# Antibody recognition of a carboxypeptidase regulatory-like domain

This site asked an antibody to cover β-strands where aromatic rings lie among small polar side chains, and to meet the exposed backbone of nearby loops. The problem was to bury nonpolar surface without leaving polar groups stripped of water and unpaired. The target came from a carboxypeptidase regulatory-like domain-containing protein of a Planctomycetota bacterium.

Target sequence: MTCTVFGTVYDSGSTVLTAAVVSTPNVNVNNASGSYYFQTATSGTFNVTATCANYVQQTIAVPVANGQSKSQDFHLTHV

Starting antibody Fv: VH: EVQLQQSGPELVKPGASVKISCKASGYTSPFFVINWMKQSPEKSLEWIGEIMNFLDITTDNQKFKAKATLTVDKSSSTAYMQLKSLTSEDSAVYYCAREDDDYWGQGTSVTVSS VL: DIVLTQSPASLAVSLGQRATISCRASESVNEFGHEYLQWYQQKPGQPPKVLIYAANKLQSGVPARFSGSGSGTDFSLNIHPVEEDDIAMYFCQQFVQNPYTFGGGTKLEIK

Modelled complex:
């Protein structure tokens, strides 16, 4: 059963950072204007990183059970 | 503010179908996931399945695979659950809920009577 | 399917005392060190509300008098001190294996 993680990258307020890129090792992440999702075949804890030019990157450890869908948003601080 | 608004109560005859809506508002993301649950007075809550508006895949409880069809209309941010071949055992309150969200819709009562 | 057995089915507790609700799983809900078990409160006429996630983590906005414990197959929800507002049904749910089953529920009353 596949695992799914999805979410949106914001600035420190509520503004979507449309140029943000979310990534995690060994997994293709689909990015669309500051929102993202990815799927994996295995459960586990994924270190998910959001980056955006002029913002401090953030990495969050996201635990996902087999077949679970989990939401994880990011709030980045401007440099 | 995120809200999940479900369609109103349904009184239907055995053998009919019903389509319950769950409209999401207040979302900033183009991606959302909706779970569906059944609650009857004599039984605990049962998970029916989930649907993702950004993937063409639903995840279903096998028990409900022939009973329930989950769909989503991305343009209106509305998820739907169609229940078919209704019997008295399908009389319940049906809930939608957003994934990883402490927010459930208000519930939709379905009553199947002859 | 993983069967979650809650006990007791109903519980009457004096104000200020401790209420303990058990949830026992037919198979482990642990995967890679994480407990995929959640506790819900449901008041009459309302949808369920999450109290505890990951077996022992308090949901934001939930009073600290609620706590969860356990691992693997045996879990407990604790309410101390019990308040009048706590009159409700309580459910556990597992998210480790499809179908994501619920316990049968426990009714809490004030005696």
């Amino acid at each position: 059963m596949t695992c799914t993680v999805f979410g949106t990258v914001y600035d420190s307020g509520s503004t979507v950072l449309t140029a943000a890129v979310v990534s995690t090792p060994n997994v293709n992440v689909n990015n669309a204007s500051g929102s993202y999702y990815f799927q994996t075949a295995t459960s586990g804890t994924f270190n998910v990183t959001a980056t955006c030019a002029n913002y401090v990157q953030q990495t969050i450890a996201v635990p996902v059970a087999n077949g679970q869908s989990k939401s994880q948003d990011f709030h980045l601080t401007h440099v | 503010e995120v809200q999940l608004q479900q369609s109103g109560p349904e009184l239907v005859k055995p053998g009919a179908s019903v389509k319950i809506s769950c409209k999401a508002s207040g979302y900033t993301s183009p991606f959302f996931v909706i779970n569906w649950m059944k609650q009857s007075p004599e039984k605990s809550l049962e998970w029916i399945g989930e649907i993702m508006n950004f993937l063409d895949i639903t995840t279903d409880n096998q028990k409900f695979k022939a009973k329930a069809t989950l769909t989503v209309d991305k343009s209106s941010s509305t998820a739907y659950m169609q229940l078919k071949s209704l019997t008295s055992e399908d009389s319940a309150v049906y809930y939608c809920a957003r994934e990883d969200d402490d927010y459930w819709g208000q519930g939709t009562s379905v009553t199947v009577s002859s | 399917d993983i069967v979650l057995t809650q006990s007791p089915a109903s519980l009457a507790v004096s104000l200020g005392q401790r209420a303990t609700i058990s949830c026992r799983a037919s198979e482990s809900v642990n995967e890679f060190g994480h407990e995929y078990l959640q506790w819900y409160q449901q008041k009459p006429g309302q949808p369920p509300k999450v109290l505890i996630y990951a077996a022992n983590k308090l949901q934001s906005g939930v009073p600290a008098r609620f706590s969860g414990s356990g691992s693997g197959t045996d879990f407990s929800l604790n309410i101390h001190p019990v308040e009048e507002d706590d009159i409700a049904m309580y459910f556990c749910q597992q998210f480790v294996q499809n179908p994501y089953t619920f316990g049968g529920g426990t009714k809490l009353e004030i005696k």

Numbering is sequential along each chain, not by an antibody scheme. All structures and changes in binding were computed, not measured. Each candidate was made from, and compared with, the best design so far, called the reference.

## Light CDR3 and the target loop

The light Tyr100Phe candidate paralleled the reference in predicted binding and was not kept. Tyrosine had hydrogen-bonded to the backbone of target Gly67, whereas phenylalanine, lacking the hydroxyl, only grazed target Asn66, Gly67 and Gln68. That bond apparently contributed little.

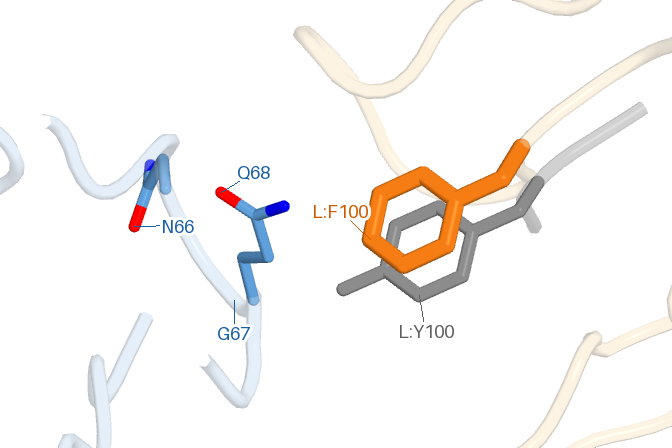
Light Tyr100Phe, with the old side chain gray, the new one orange, and target Asn66, Gly67 and Gln68 blue. Each close-up shows one of several predicted models, with close polar atoms joined by dashes; only those that persist from model to model count as bonds in the text.

## Heavy-chain rings on the strand face

For heavy Phe31Asp, the computed outcome was negative for binding. The ring had rested on target Ser35, Tyr36 and Tyr37, and with aspartate no reliable complex emerged. A short, charged side chain is probably a poor cover for this aromatic patch.

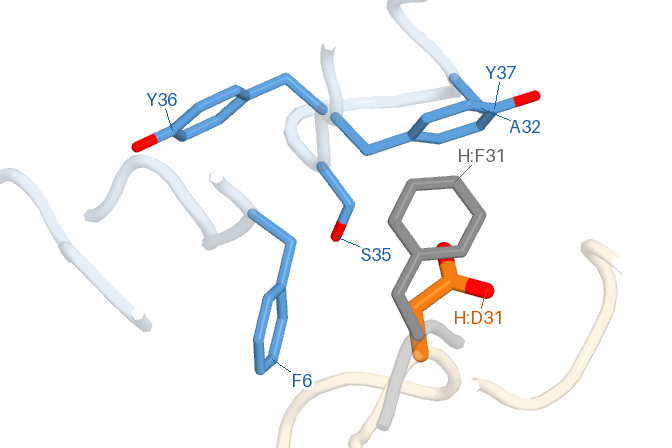
Heavy Phe31Asp overlaid on the reference pose, with target Ser35, Tyr36 and Tyr37.

Heavy Phe31Asn also looked like a worse binder in the prediction, and could not be placed with confidence. Since asparagine is neutral, loss of the ring's packing explained both results better than charge alone. Heavy Phe31 stayed.

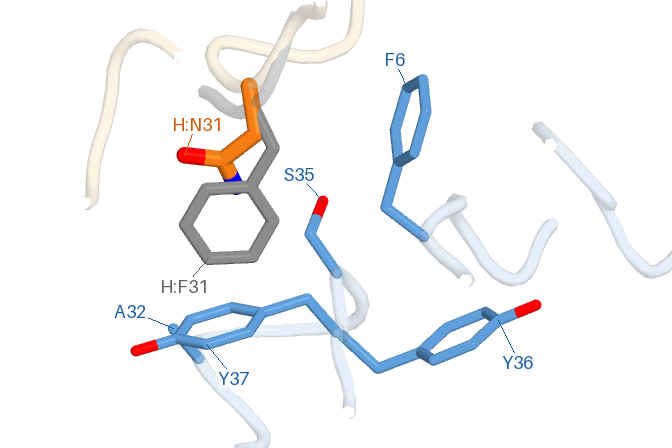
Heavy Phe31Asn overlaid on the reference pose, with target Ser35, Tyr36 and Tyr37.

Heavy Phe54Val was predicted to underperform the reference by a wide margin. Phenylalanine had lain against target Thr4, Phe6 and Tyr37, while the candidate's binding mode was uncertain. Valine is hydrophobic but presumably too short to span those residues.

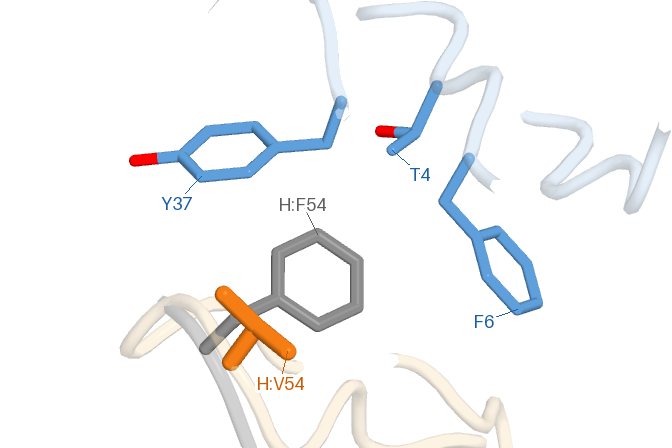
Heavy Phe54Val overlaid on the reference pose, with target Thr4, Phe6 and Tyr37.

## The flanks at light CDR3 and heavy CDR1

The computed outcome of light Val96Leu was flat for binding. Both side chains merely brushed target Ala65 and Asn66, so the extra carbon found little to bury. Light Tyr36 lost its hydrogen bond to the backbone of target Val64 without evident cost, and the reference stood.

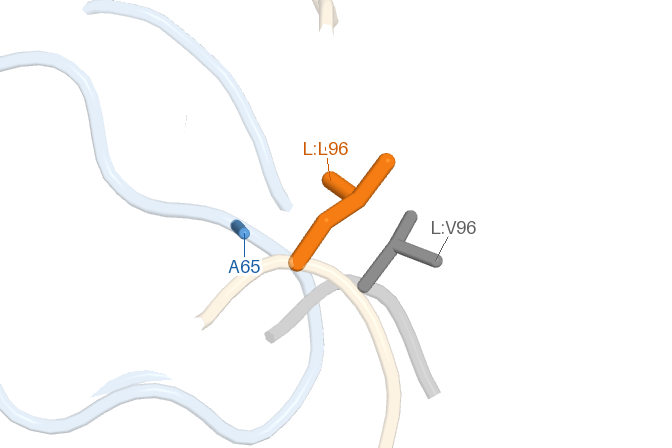
Light Val96Leu beside target Ala65.

Heavy Ser29Gln looked like neither a better nor a worse binder when modelled, and was set aside. Serine had hydrogen-bonded to target Thr8 and Ser35; glutamine leaned on target Thr8 and bonded to Tyr10, which lost its bond to heavy Thr28. Heavy Phe31 gained contact with target Ala32, and light Glu31 with target Ala65. The gains and losses seemed to cancel.

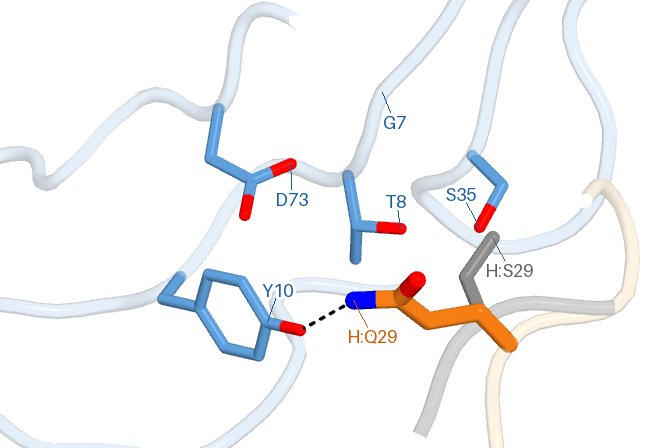
Heavy Ser29Gln with target Thr8, Tyr10 and Ser35.

## Around target Phe6

Heavy Phe54Lys fell far short of the reference in predicted binding. No dependable arrangement replaced the ring's contacts with target Thr4, Phe6 and Tyr37. Lysine has the length that valine lacks, but it is flexible and charged, so together they suggested a need for a broad nonpolar face.

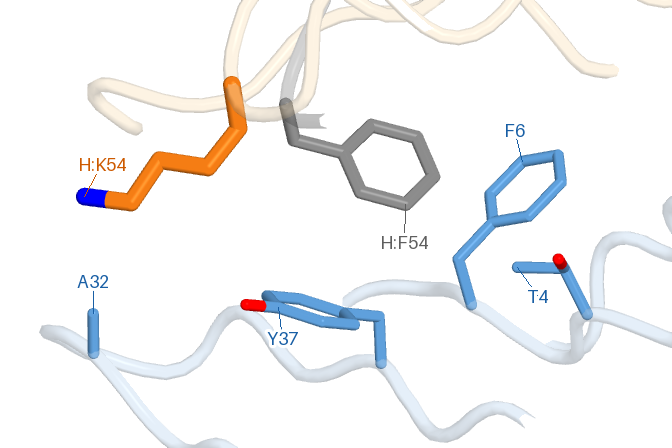
Heavy Phe54Lys with target Thr4, Phe6 and Tyr37.

Heavy Glu99Asp was computed to be positive for binding and became the reference. Glutamate had touched target Phe6 and Ser69, and aspartate kept only Phe6. Heavy Val33 also left target Ser69, while heavy Phe31 gained target Ala32 and light Tyr36 gained target Pro63. The shorter acid may have let both chains settle more comfortably, though its own contacts did not explain the gain.

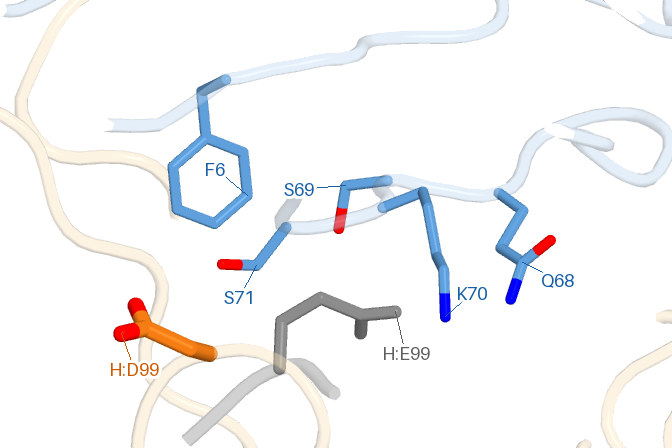
Heavy Glu99Asp with target Phe6, Ser69 and Ser71.

## Light CDR1 along the strand edge

In the model, light Glu31Ile looked like neither a stronger nor a weaker binder, and glutamate was retained. A hydrogen bond to target Ser43 gave way to a glancing contact with target Ala65, suggesting that little depended on this side chain.

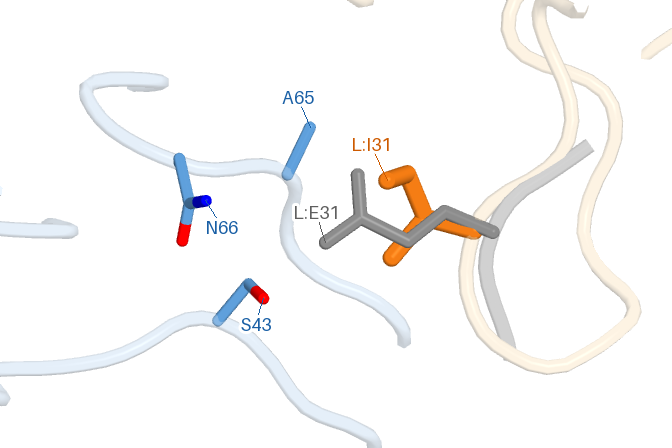
Light Glu31Ile with target Ser43, Ala65 and Asn66.

Light Tyr36Val greatly underperformed the reference in predicted binding. Tyrosine had hydrogen-bonded to the backbone of target Pro63 and Val64 and packed against Pro63, Ala65 and Gln68. Valine offers neither the hydroxyl nor the reach, and gave no trustworthy complex.

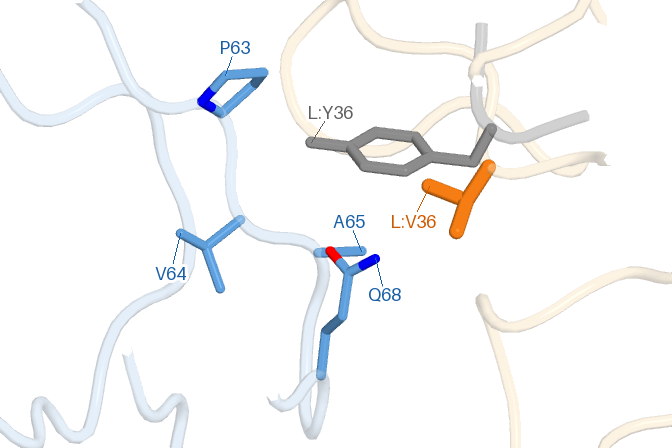
Light Tyr36Val with target Pro63, Val64, Ala65 and Gln68.

For light Tyr36Asn, the computed outcome was strongly negative, again without a well-defined binding mode. An amide can form hydrogen bonds, but this one was probably too short and too small to stand in for the ring.

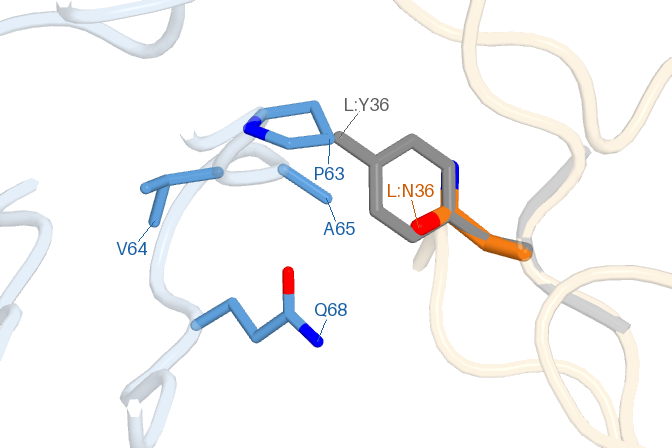
Light Tyr36Asn overlaid on the reference pose, with target Pro63, Val64, Ala65 and Gln68.

Light Tyr36Trp looked like a better binder in the prediction and was carried forward. Tryptophan gave up the backbone hydrogen bonds and lay across target Pro63, Val64, Ala65 and Gln68. Light Tyr100 also lost its bond to target Gly67. Taken with valine and asparagine, this suggested that aromatic area mattered more here than hydrogen bonding.

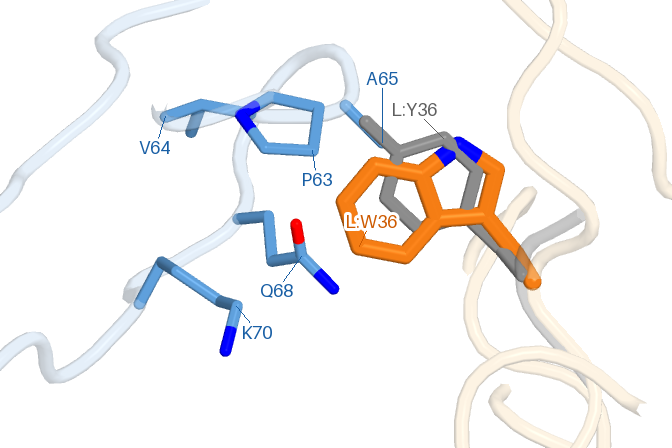
Light Tyr36Trp with target Pro63, Val64, Ala65, Gln68 and Lys70.

Light Glu31Tyr matched the new reference in predicted binding and was not adopted. Glutamate by now rested on target Ala65; tyrosine kept that contact, packed against target Ser43 and hydrogen-bonded to Ser43 and Asn66. Heavy Ser29 lost its bond to target Thr8, which may have offset this, although the isoleucine result also pointed to a simply tolerant position.

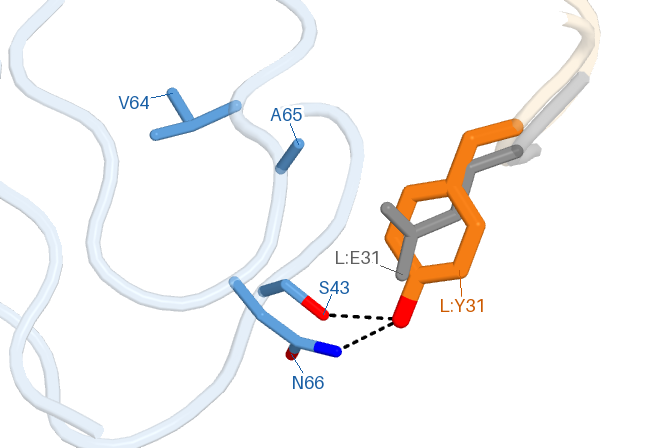
Light Glu31Tyr with target Ser43, Ala65 and Asn66.

## Heavy CDR2 and CDR3 over the strands

Heavy Leu55Trp was computed to be strongly negative for binding. Leucine had fitted against target Tyr37 and Gln39, but the candidate could not be positioned reliably. The bulky, rigid indole may not have had room.

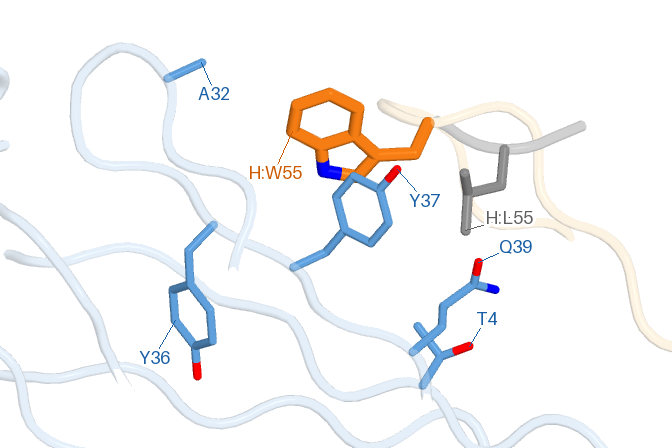
Heavy Leu55Trp overlaid on the reference pose, with target Tyr37 and Gln39.

Heavy Asp99Gly looked like a far worse binder when modelled, so aspartate stayed. In the reference it touched target Phe6 and Ser71, whereas glycine made no lasting contact. Heavy Ser29 lost its bond to target Thr8, and light Tyr100 regained its bond to the backbone of target Gly67. Removing the side chain probably left a gap and loosened the loop.

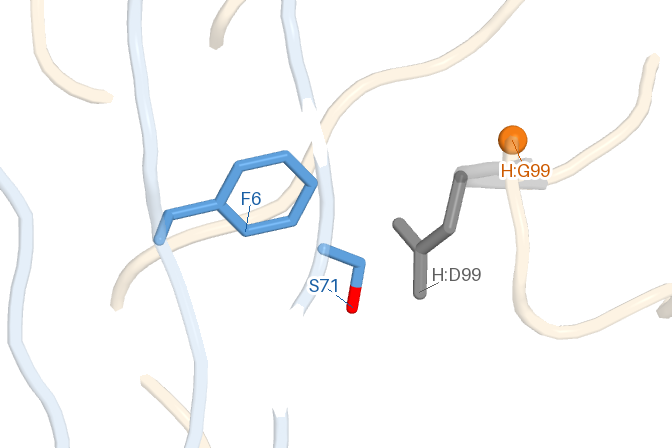
Heavy Asp99Gly with target Phe6 and Ser71.

## Light CDR1 near target Ser43 and Val64

Light Phe32Asp outperformed the reference in predicted binding and replaced it. The ring had covered target Ser43, Gly44 and Val64, while aspartate hydrogen-bonded to Ser43. A hydroxyl and exposed glycine backbone plausibly suit a small polar partner, unlike the aromatic patch where the same substitution had been tried at heavy Phe31.

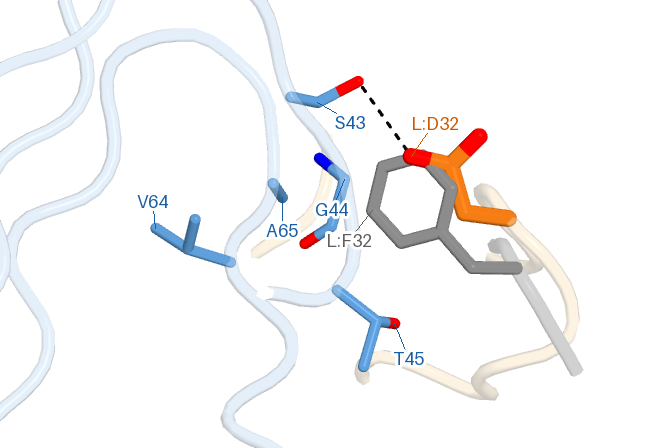
Light Phe32Asp with target Ser43, Gly44 and Val64.

For the reversion light Trp36Tyr, the computed outcome was negative, and tryptophan remained. Tyrosine still contacted target Pro63, Val64, Ala65 and Gln68 and added hydrogen bonds to the backbone of Val64 and Ala65, while heavy Asp100 lost its bond to target Ser71. Again, the larger ring seemed worth more than the hydroxyl.

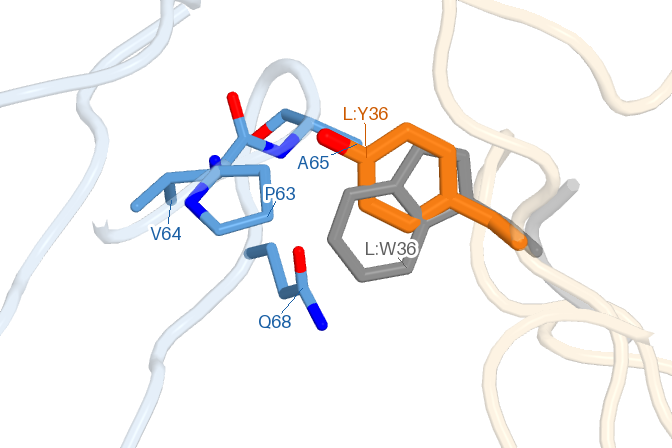
Light Trp36Tyr with target Pro63, Val64, Ala65 and Gln68.

## Heavy CDR1 near target Thr8

Heavy Ser29Arg looked like a better binder in the prediction and was kept. Hydrogen bonds to target Thr8 and Ser35 were exchanged for a salt bridge to target Asp73, and the backbone of heavy Thr28 gained a bond to target Tyr10. Because glutamine had made no clear difference, long reach combined with positive charge was the likely advantage.

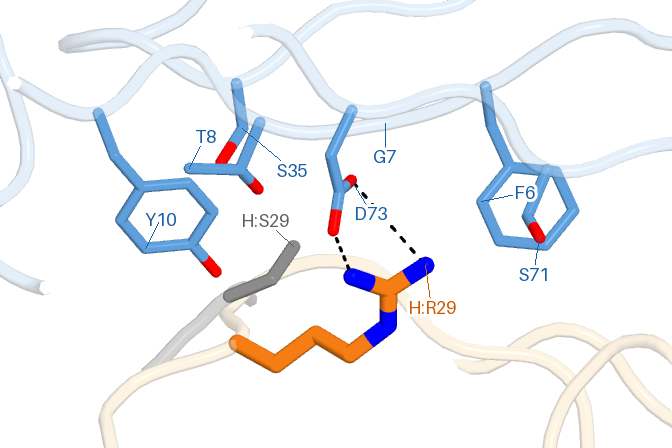
Heavy Ser29Arg with target Thr8, Tyr10, Ser35 and Asp73.

## The whole interface

The best design combined heavy Ser29Arg/Glu99Asp with light Phe32Asp/Tyr36Trp. It was predicted to bind far better than the starting Fv, through a confidently modelled interface.

Final sequence: VH: EVQLQQSGPELVKPGASVKISCKASGYTRPFFVINWMKQSPEKSLEWIGEIMNFLDITTDNQKFKAKATLTVDKSSSTAYMQLKSLTSEDSAVYYCARDDDDYWGQGTSVTVSS VL: DIVLTQSPASLAVSLGQRATISCRASESVNEDGHEWLQWYQQKPGQPPKVLIYAANKLQSGVPARFSGSGSGTDFSLNIHPVEEDDIAMYFCQQFVQNPYTFGGGTKLEIK

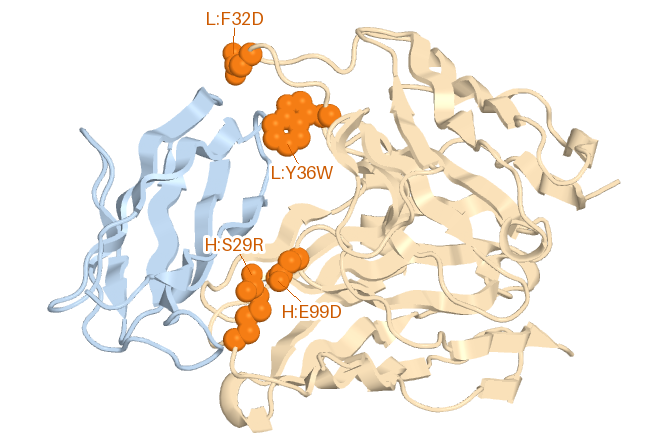
The final complex, with the target pale blue, the binder pale orange and the side chains that differ from the start as orange spheres.

On the strand face, the predictions favored aromatic rings at heavy 31 and 54, around target Tyr37 and Phe6, and leucine over tryptophan at heavy 55. They favored a short acid at heavy 99 and a long cation at heavy 29 to reach target Asp73. Heavy Asp100 also formed a salt bridge with target Lys70, and heavy Glu50 a hydrogen bond with target Ser69, though neither was varied.

On the light chain, they favored a large aromatic at 36, across target Pro63 to Ala65, and a small acid at 32, bonding to target Ser43 and the Gly44 backbone. Light 31, 96 and 100 tolerated the mutations tried. The predictions argued against swapping the rings at heavy 31, heavy 54 or light 36 for small or charged residues, crowding heavy 55, or removing the side chain at heavy 99.